The target is a tail assembly chaperone from Paenibacillaceae: MANFAQKQFTSKAGNDYTFQFPGVRQVTKITDRIKNKFGGASDEKLSEEMLSHVVVEPKQKMDDFKGPSGYKELGEVVGAAYAFITGNDEKDESEEDSKDAE

The starting design is a 93-residue minibinder: SIDAAQEGFLQTGKDLEEAAKTASPEKRRAIARAIHVIQITFFHVNLAGPGVQIKNDPIIGLKTRRERERAMREIISNGQKLVAALVREVNAA

Structure prediction before any mutation:
Amino acid sequence: MANFAQKQFTSKAGNDYTFQFPGVRQVTKITDRIKNKFGGASDEKLSEEMLSHVVVEPKQKMDDFKGPSGYKELGEVVGAAYAFITGNDEKDESEEDSKDAE
Amino acid sequence: SIDAAQEGFLQTGKDLEEAAKTASPEKRRAIARAIHVIQITFFHVNLAGPGVQIKNDPIIGLKTRRERERAMREIISNGQKLVAALVREVNAA
């Protein structure tokens, strides 16, 4: 049983997604593919990589996200997925202290 | 607030879509440009929320809540300026 980490994500609109960590080598390849030959990042390439390689359920394509609300949803999903695979999905500084104070 | 600004963008988008129904071809093209800027602004604001910011070079990881909110506010402010200018073009068409 090959068990890479998974994460459940719920968008502000209430839509549920499952992310799967694709492995360290795959993360490196993904981040290299997102960069163009001039070192910049592509919105389209980032979105395509996250939807095809990190979001395992539901399977969607960039074109499924339409209009202003669709782009809002796309940004939420893609941002959460990328943060997950790069280890930036945890708030490192103040959030845990705030919870402890409660 | 960030949430209020995003609600404002959604309302502007709805208003522009409604205006497009009775608009001349020239005005519809101007509306489409304004809606596109709204869409791109939403995408980048909602990337920044979980700590992902695209800049000229690499994708930047934003680690603290303060950094994420600062980036979101900057993106919103720039989007508001562009949308306001494009809405003026729509009204002039």

The site centres on a helical stretch of the target running from Pro68 to Thr86. Gly75 and Gly79 leave its backbone exposed, with Tyr71, Leu74, Val78 and Tyr82 offering hydrophobic surface alongside. A neighbouring helix contributes Asp43 and Leu46, and a loop presents Asn88. The binder lays its second helix along this surface, and its two short strands cover the area around target Leu46 and Tyr82.

Each round alters the best design so far, called the baseline. All structures and all shifts in binding described here are computed predictions, with no measurement to confirm them.

## Round 1: Lys63→Tyr

Lys63→Tyr, in a binder loop, comes out far behind in the prediction. The lysine only grazes target Asn88, Lys91 and Asp92, and with tyrosine the binder cannot be placed reliably. Losing a positive charge near Asp92 may matter, but such light contacts do not explain so large an effect.

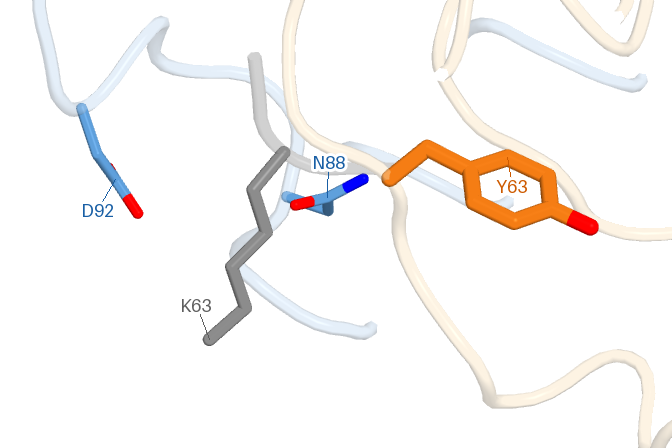
Lys63→Tyr is overlaid on the baseline pose, with the old side chain gray, the new one orange, and target Asn88 and Asp92 blue. Throughout, dashed lines are the polar contacts of just the one model drawn; the text counts only contacts that most of the models share.

## Round 2: Pro50→Gln

With Pro50→Gln, at the end of its second helix, the binder is predicted to bind more tightly, and this becomes the baseline. Proline rests against target Gly79 and Ala80; glutamine keeps those contacts and extends to Phe9 and Glu76. Binder Phe42 and Phe43 also gain target Tyr71, although some contacts go, including the salt bridge from binder Asp3 to target Lys12. Longer reach probably helps, as may removing a proline from the helix.

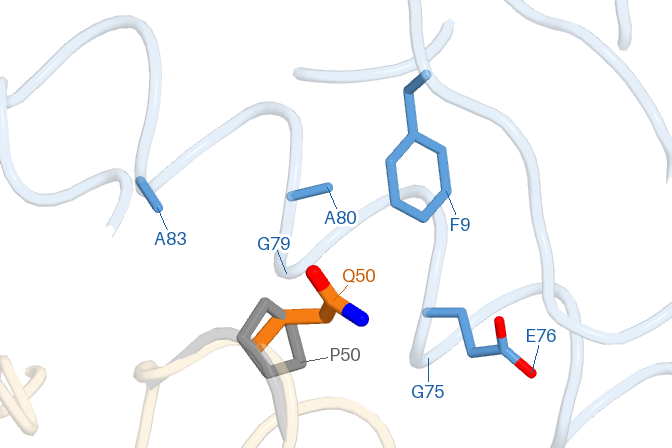
Pro50→Gln is shown with target Phe9, Glu76, Gly79 and Ala80.

## Round 3: Phe43→Asn and Val52→Asn

Together, Phe43→Asn and Val52→Asn are predicted to be severely damaging, leaving no trustworthy model of the complex. In the baseline, the helical Phe43 lies against target Asp43, Tyr71, Leu74, Gly75 and Val78, while Val52, on the first strand, covers target Gly79 and Tyr82. A small polar amide seems a poor substitute on either largely nonpolar patch, but this round cannot apportion the loss.

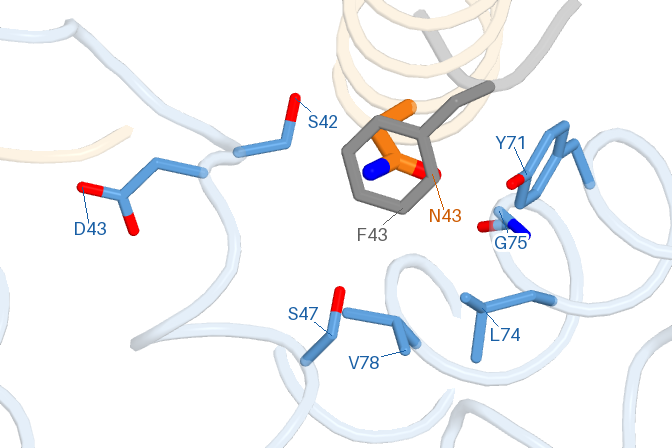
Phe43→Asn is shown among target Asp43, Tyr71, Leu74, Gly75 and Val78.

## Round 4: Asn46→Asp

Asn46→Asp is predicted to make the design bind far more weakly. From the binder's second helix, the asparagine touches target Lys72, Gly75 and Glu76; the aspartate variant has no dependable placement. The shape hardly differs, so the likely problem is a negative charge pressed against Glu76 and the target backbone.

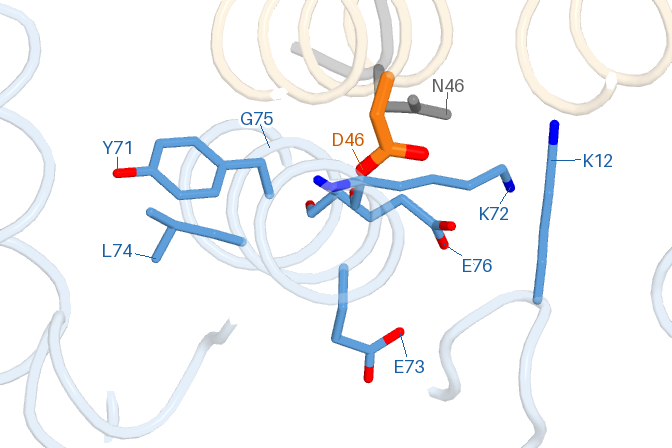
Asn46→Asp is overlaid on the baseline pose beside target Lys72, Gly75 and Glu76.

## Round 5: Asp57→Leu

The loop change Asp57→Leu comes out behind in the prediction. Aspartate brushes target Gly39, Gly40 and Ala41, whereas leucine just reaches target Lys37, and binder His44 stops packing against target Asp43. The leucine apparently finds nowhere to bury itself at this edge of the interface.

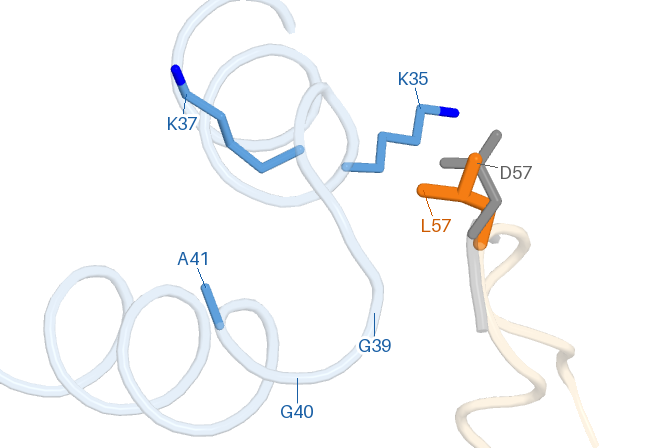
Asp57→Leu is shown near target Lys37, Gly39, Gly40 and Ala41.

## Round 6: Phe42→Trp and Gln50→Tyr

Combining Phe42→Trp with Gln50→Tyr puts the design far behind in the prediction. Binder Phe42 sits against target Pro68, Tyr71 and Lys72, and binder Gln50 against target Phe9, Glu76, Gly79 and Ala80. The variant's position is too uncertain to read new contacts from. Both changes add bulk to the same helix, and crowding at either place could keep it from seating.

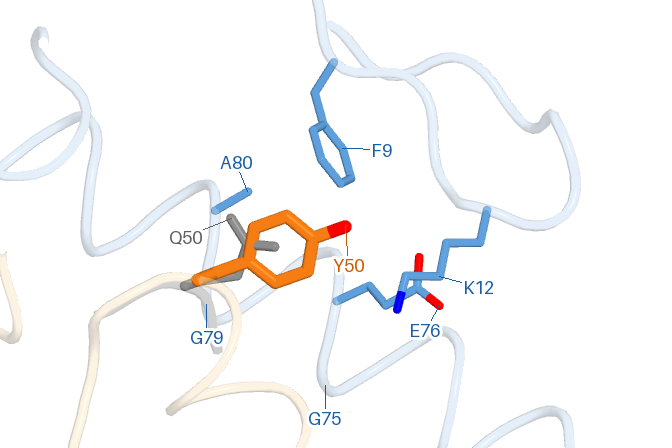
Gln50→Tyr is shown with target Phe9, Lys12, Glu76, Gly79 and Ala80.

## Round 7: Gln39→Val and Val52→Tyr

The pair Gln39→Val and Val52→Tyr is predicted to be highly damaging, and no convincing complex emerges. Binder Gln39 lies along target Gly67, Pro68 and Tyr71, where valine would have less reach and suit the helix less well. Tyrosine may be too large for the space binder Val52 fills against target Gly79 and Tyr82. Either change could be responsible.

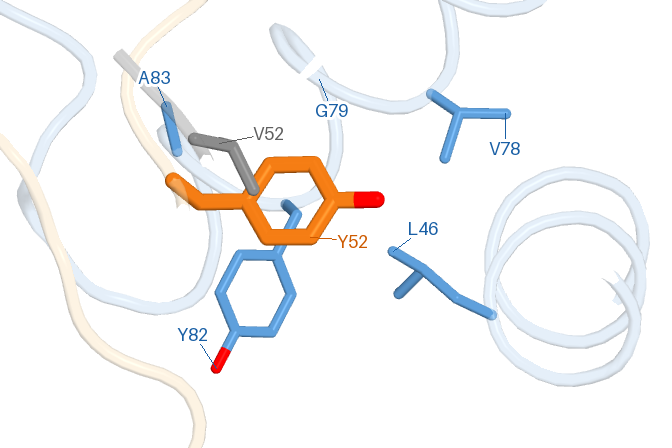
Val52→Tyr is shown with target Leu46, Val78, Gly79, Tyr82 and Ala83.

## Round 8: Leu47→Val

The Leu47→Val variant is predicted to bind much more weakly. Leucine reaches from the binder's second helix to target Leu46, Gly75, Val78 and Gly79, bridging the target's helices, and with valine the model settles on no clear arrangement. Valine is still hydrophobic, which suggests that leucine's length, and perhaps its greater preference for a helix, is what counts.

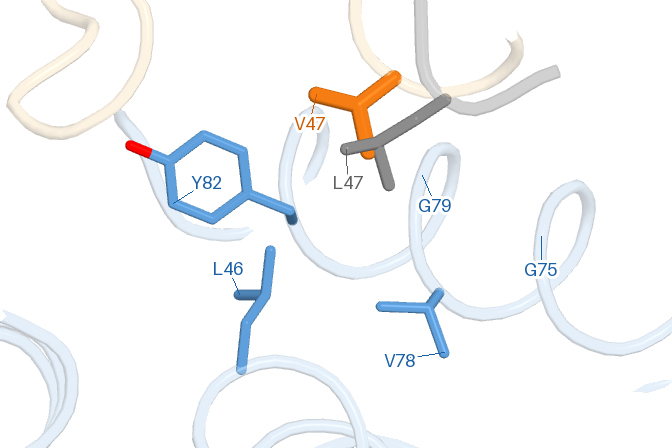
Leu47→Val is shown against target Leu46, Gly75, Val78 and Gly79.

## Round 9: Phe43→Trp and Asp57→Ser

Phe43→Trp with Asp57→Ser comes out far behind in the prediction, with no reliable binding geometry. Tryptophan may overfill the space that phenylalanine occupies between target Asp43, Tyr71, Leu74, Gly75 and Val78. Binder Asp57 only skims the target loop around Gly40, making it the less obvious suspect, though its part is not separated here.

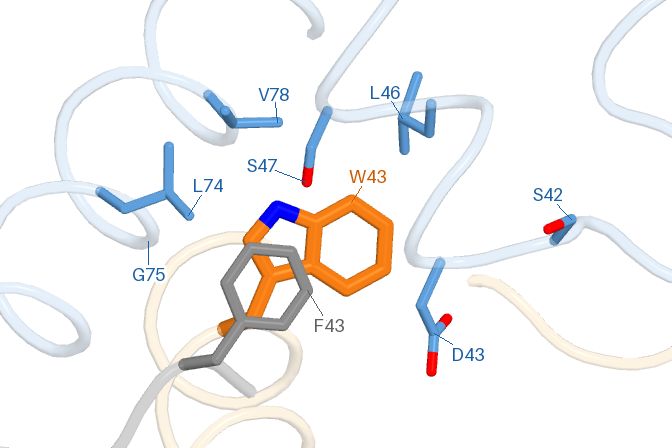
Phe43→Trp is shown among target Asp43, Leu46, Leu74, Gly75 and Val78.

## Round 10: Gly61→Ser

On the binder's second strand, Gly61→Ser is predicted to be very damaging. Glycine makes glancing contact with target Asn88, and the serine variant cannot be positioned with confidence. A hydroxyl left without a partner is one possibility, but the contacts give no clear reason.

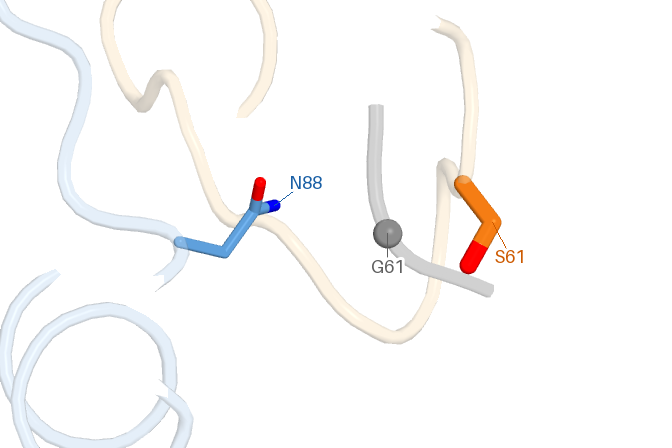
Gly61→Ser is overlaid on the baseline pose next to target Asn88.

## Round 11: Leu62→Glu

Leu62→Glu, in the following loop, falls far behind in the prediction. Leucine scarcely meets target Asn88, yet with glutamate the complex becomes uncertain. The interface contacts do not account for this. Leucine might support the binder's own fold, or the target's acidic tail might repel the new charge.

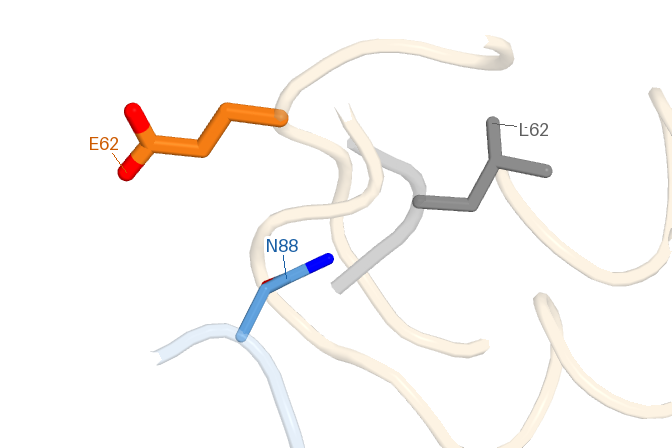
Leu62→Glu is overlaid on the baseline pose next to target Asn88.

## Round 12: Val52→Asn

With Val52→Asn alone, the design is predicted to bind far more weakly. Valine's fit against target Gly79 and Tyr82 gives way to a poorly defined complex, consistent with a need for a compact nonpolar side chain. This change would suffice to explain round 3, so the effect of Phe43→Asn itself remains unknown.

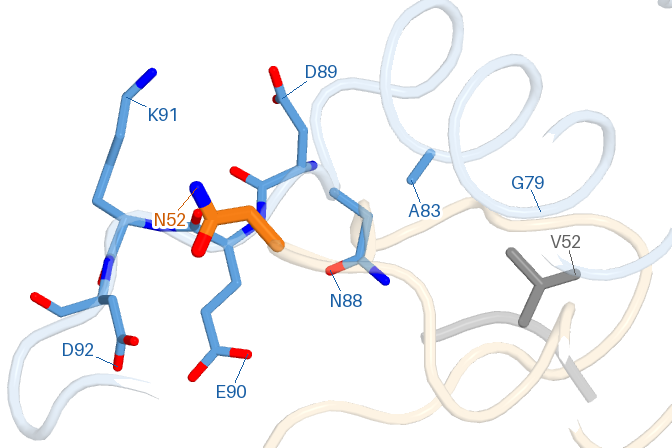
Val52→Asn is overlaid on the baseline pose with target Gly79, Ala83 and Asn88.

## Round 13: Gln39→Glu and Gly61→Leu

Gln39→Glu and Gly61→Leu are together predicted to be advantageous, and both join Gln50 in the baseline. Glutamate keeps the glutamine's contacts with target Gly67, Pro68 and Tyr71. Leucine settles against target Tyr82 and Asn88, offering nonpolar surface that serine could not. Binder Leu62 regains a backbone hydrogen bond to target Asn88, and binder Leu10 and Ile35 close onto target Pro68. The new packing makes leucine a plausible contributor, but neither change is tested alone.

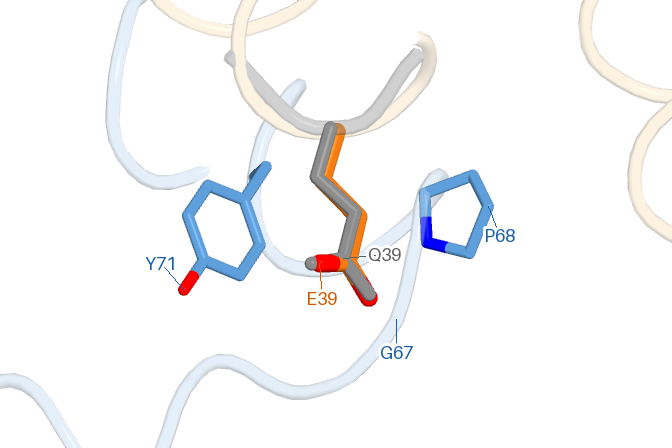
Gln39→Glu is shown with target Gly67, Pro68 and Tyr71.

## Round 14: Asn56→Leu

Asn56→Leu, in the loop between the binder's strands, comes out far behind in the prediction. Asparagine lightly touches target Gly39, Gly40 and Ala41, and leucine only the glycines. Binder Phe42 loses target Tyr71, while binder Arg65 gains a salt bridge to target Asp97. These small shifts hardly explain the size of the loss, though, as at position 57, leucine finds no pocket.

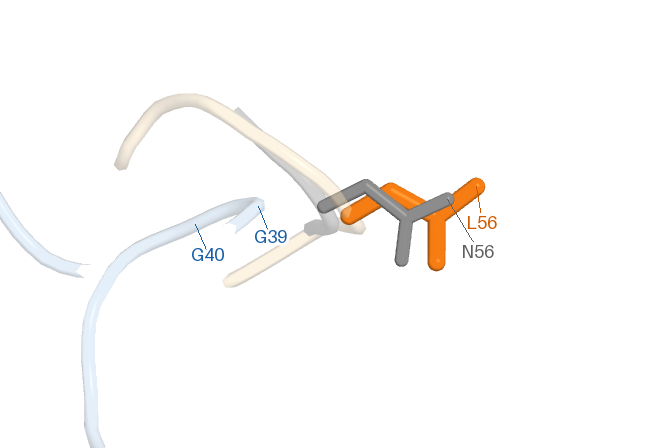
Asn56→Leu is shown near target Gly39 and Gly40.

## Round 15: Phe42→Leu

With Phe42→Leu the design is predicted to bind far more tightly, and the change enters the baseline. Leucine retains the ring's contacts with target Pro68 and Lys72 but gives up Tyr71. Elsewhere, binder Gln6 now meets target Lys72, and binder Arg68 hydrogen-bonds to the backbone of target Asn88. A smaller hydrophobic side chain may let the whole binder seat better, which would also fit the result with tryptophan in round 6.

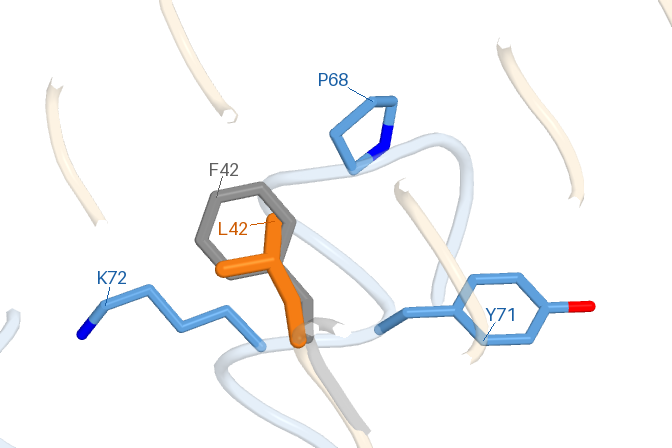
Phe42→Leu is shown against target Pro68, Tyr71 and Lys72.

## Round 16: Arg66→Glu

Arg66→Glu, on the binder's third helix, is predicted to be tolerated, with no clear gain, so the baseline stands. Arginine has only marginal contact with target Asp97 and Lys99, and glutamate has no consistent partner. Indifference to a charge reversal suggests that this position contributes little.

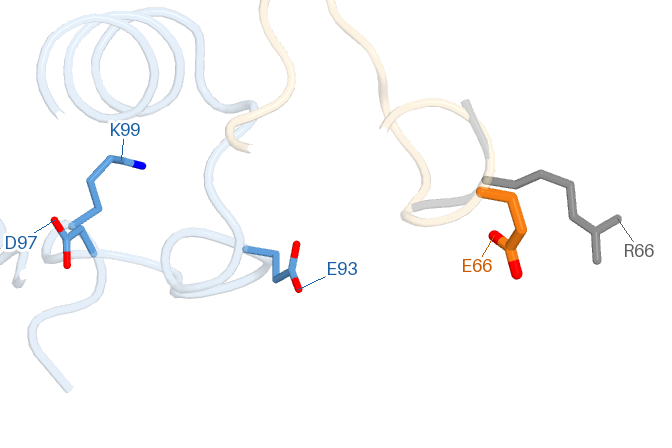
Arg66→Glu is shown with target Glu93, Asp97 and Lys99.

## Round 17: Ile59→Val and Arg66→Glu

Ile59→Val with Arg66→Glu comes out about level in the prediction, and neither is kept. On the second strand, isoleucine touches target Ile34, Leu46 and Tyr82, while valine holds only Tyr82; the glutamate again finds no steady partner. The isoleucine's extra reach appears dispensable.

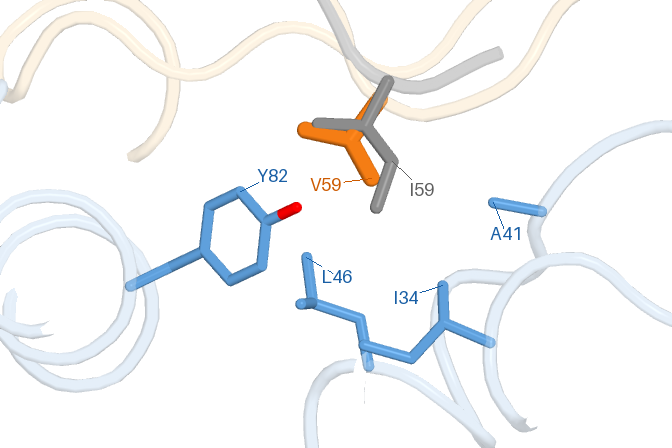
Ile59→Val is shown with target Ile34, Ala41, Leu46 and Tyr82.

## Round 18: Gln50→Tyr

On its own, Gln50→Tyr leaves predicted binding about the same, and glutamine stays. Tyrosine covers the same target residues, Phe9, Glu76, Gly79 and Ala80, so reach seems to matter more here than the particular chemical group. This points toward Phe42→Trp as the trouble in round 6, although the baseline has changed since then.

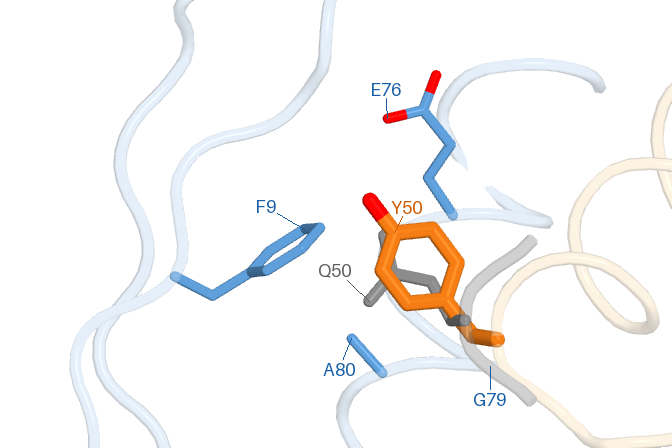
Gln50→Tyr is shown against target Phe9, Glu76, Gly79 and Ala80.

## The best design and what the target favors

The best design carries Gln39→Glu, Phe42→Leu, Pro50→Gln and Gly61→Leu, and comes out far ahead of the start in the prediction: SIDAAQEGFLQTGKDLEEAAKTASPEKRRAIARAIHVIEITLFHVNLAGQGVQIKNDPIILLKTRRERERAMREIISNGQKLVAALVREVNAA

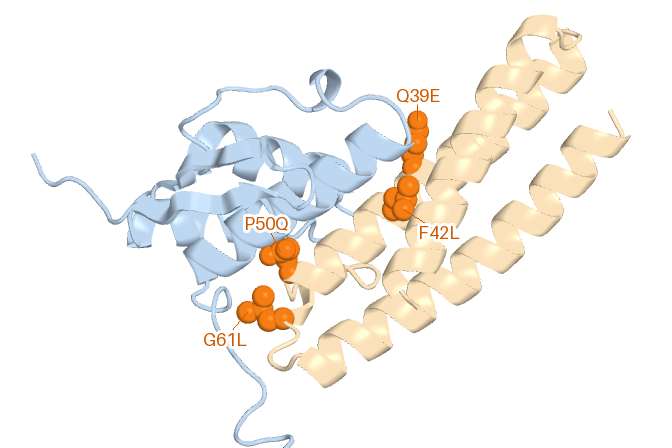
The final complex is shown with the target pale blue, the binder pale orange, and side chains that differ from the start as orange spheres.

The predictions favor a binder helix fitted closely along target Pro68 to Ala80, with hydrophobic side chains of carefully matched size. On the binder, leucine does much better than phenylalanine at 42 and much better than valine at 47. Phe43 is central and seems worth keeping, although it is only ever replaced alongside another change. Position 46, beside target Glu76, favors neutral asparagine over aspartate. Position 50 takes glutamine or tyrosine, both long enough to reach target Phe9.

Around target Tyr82, the predictions favor nonpolar residues on the binder's strands: valine at 52, isoleucine or valine at 59, and leucine at 61, the last supported only in combination with glutamate at 39. Binder position 66 accepts either charge. They argue against asparagine at 52, serine at 61, and, in the loops, leucine at 56 or 57, glutamate at 62 and tyrosine at 63, even though those loop positions hardly touch the target.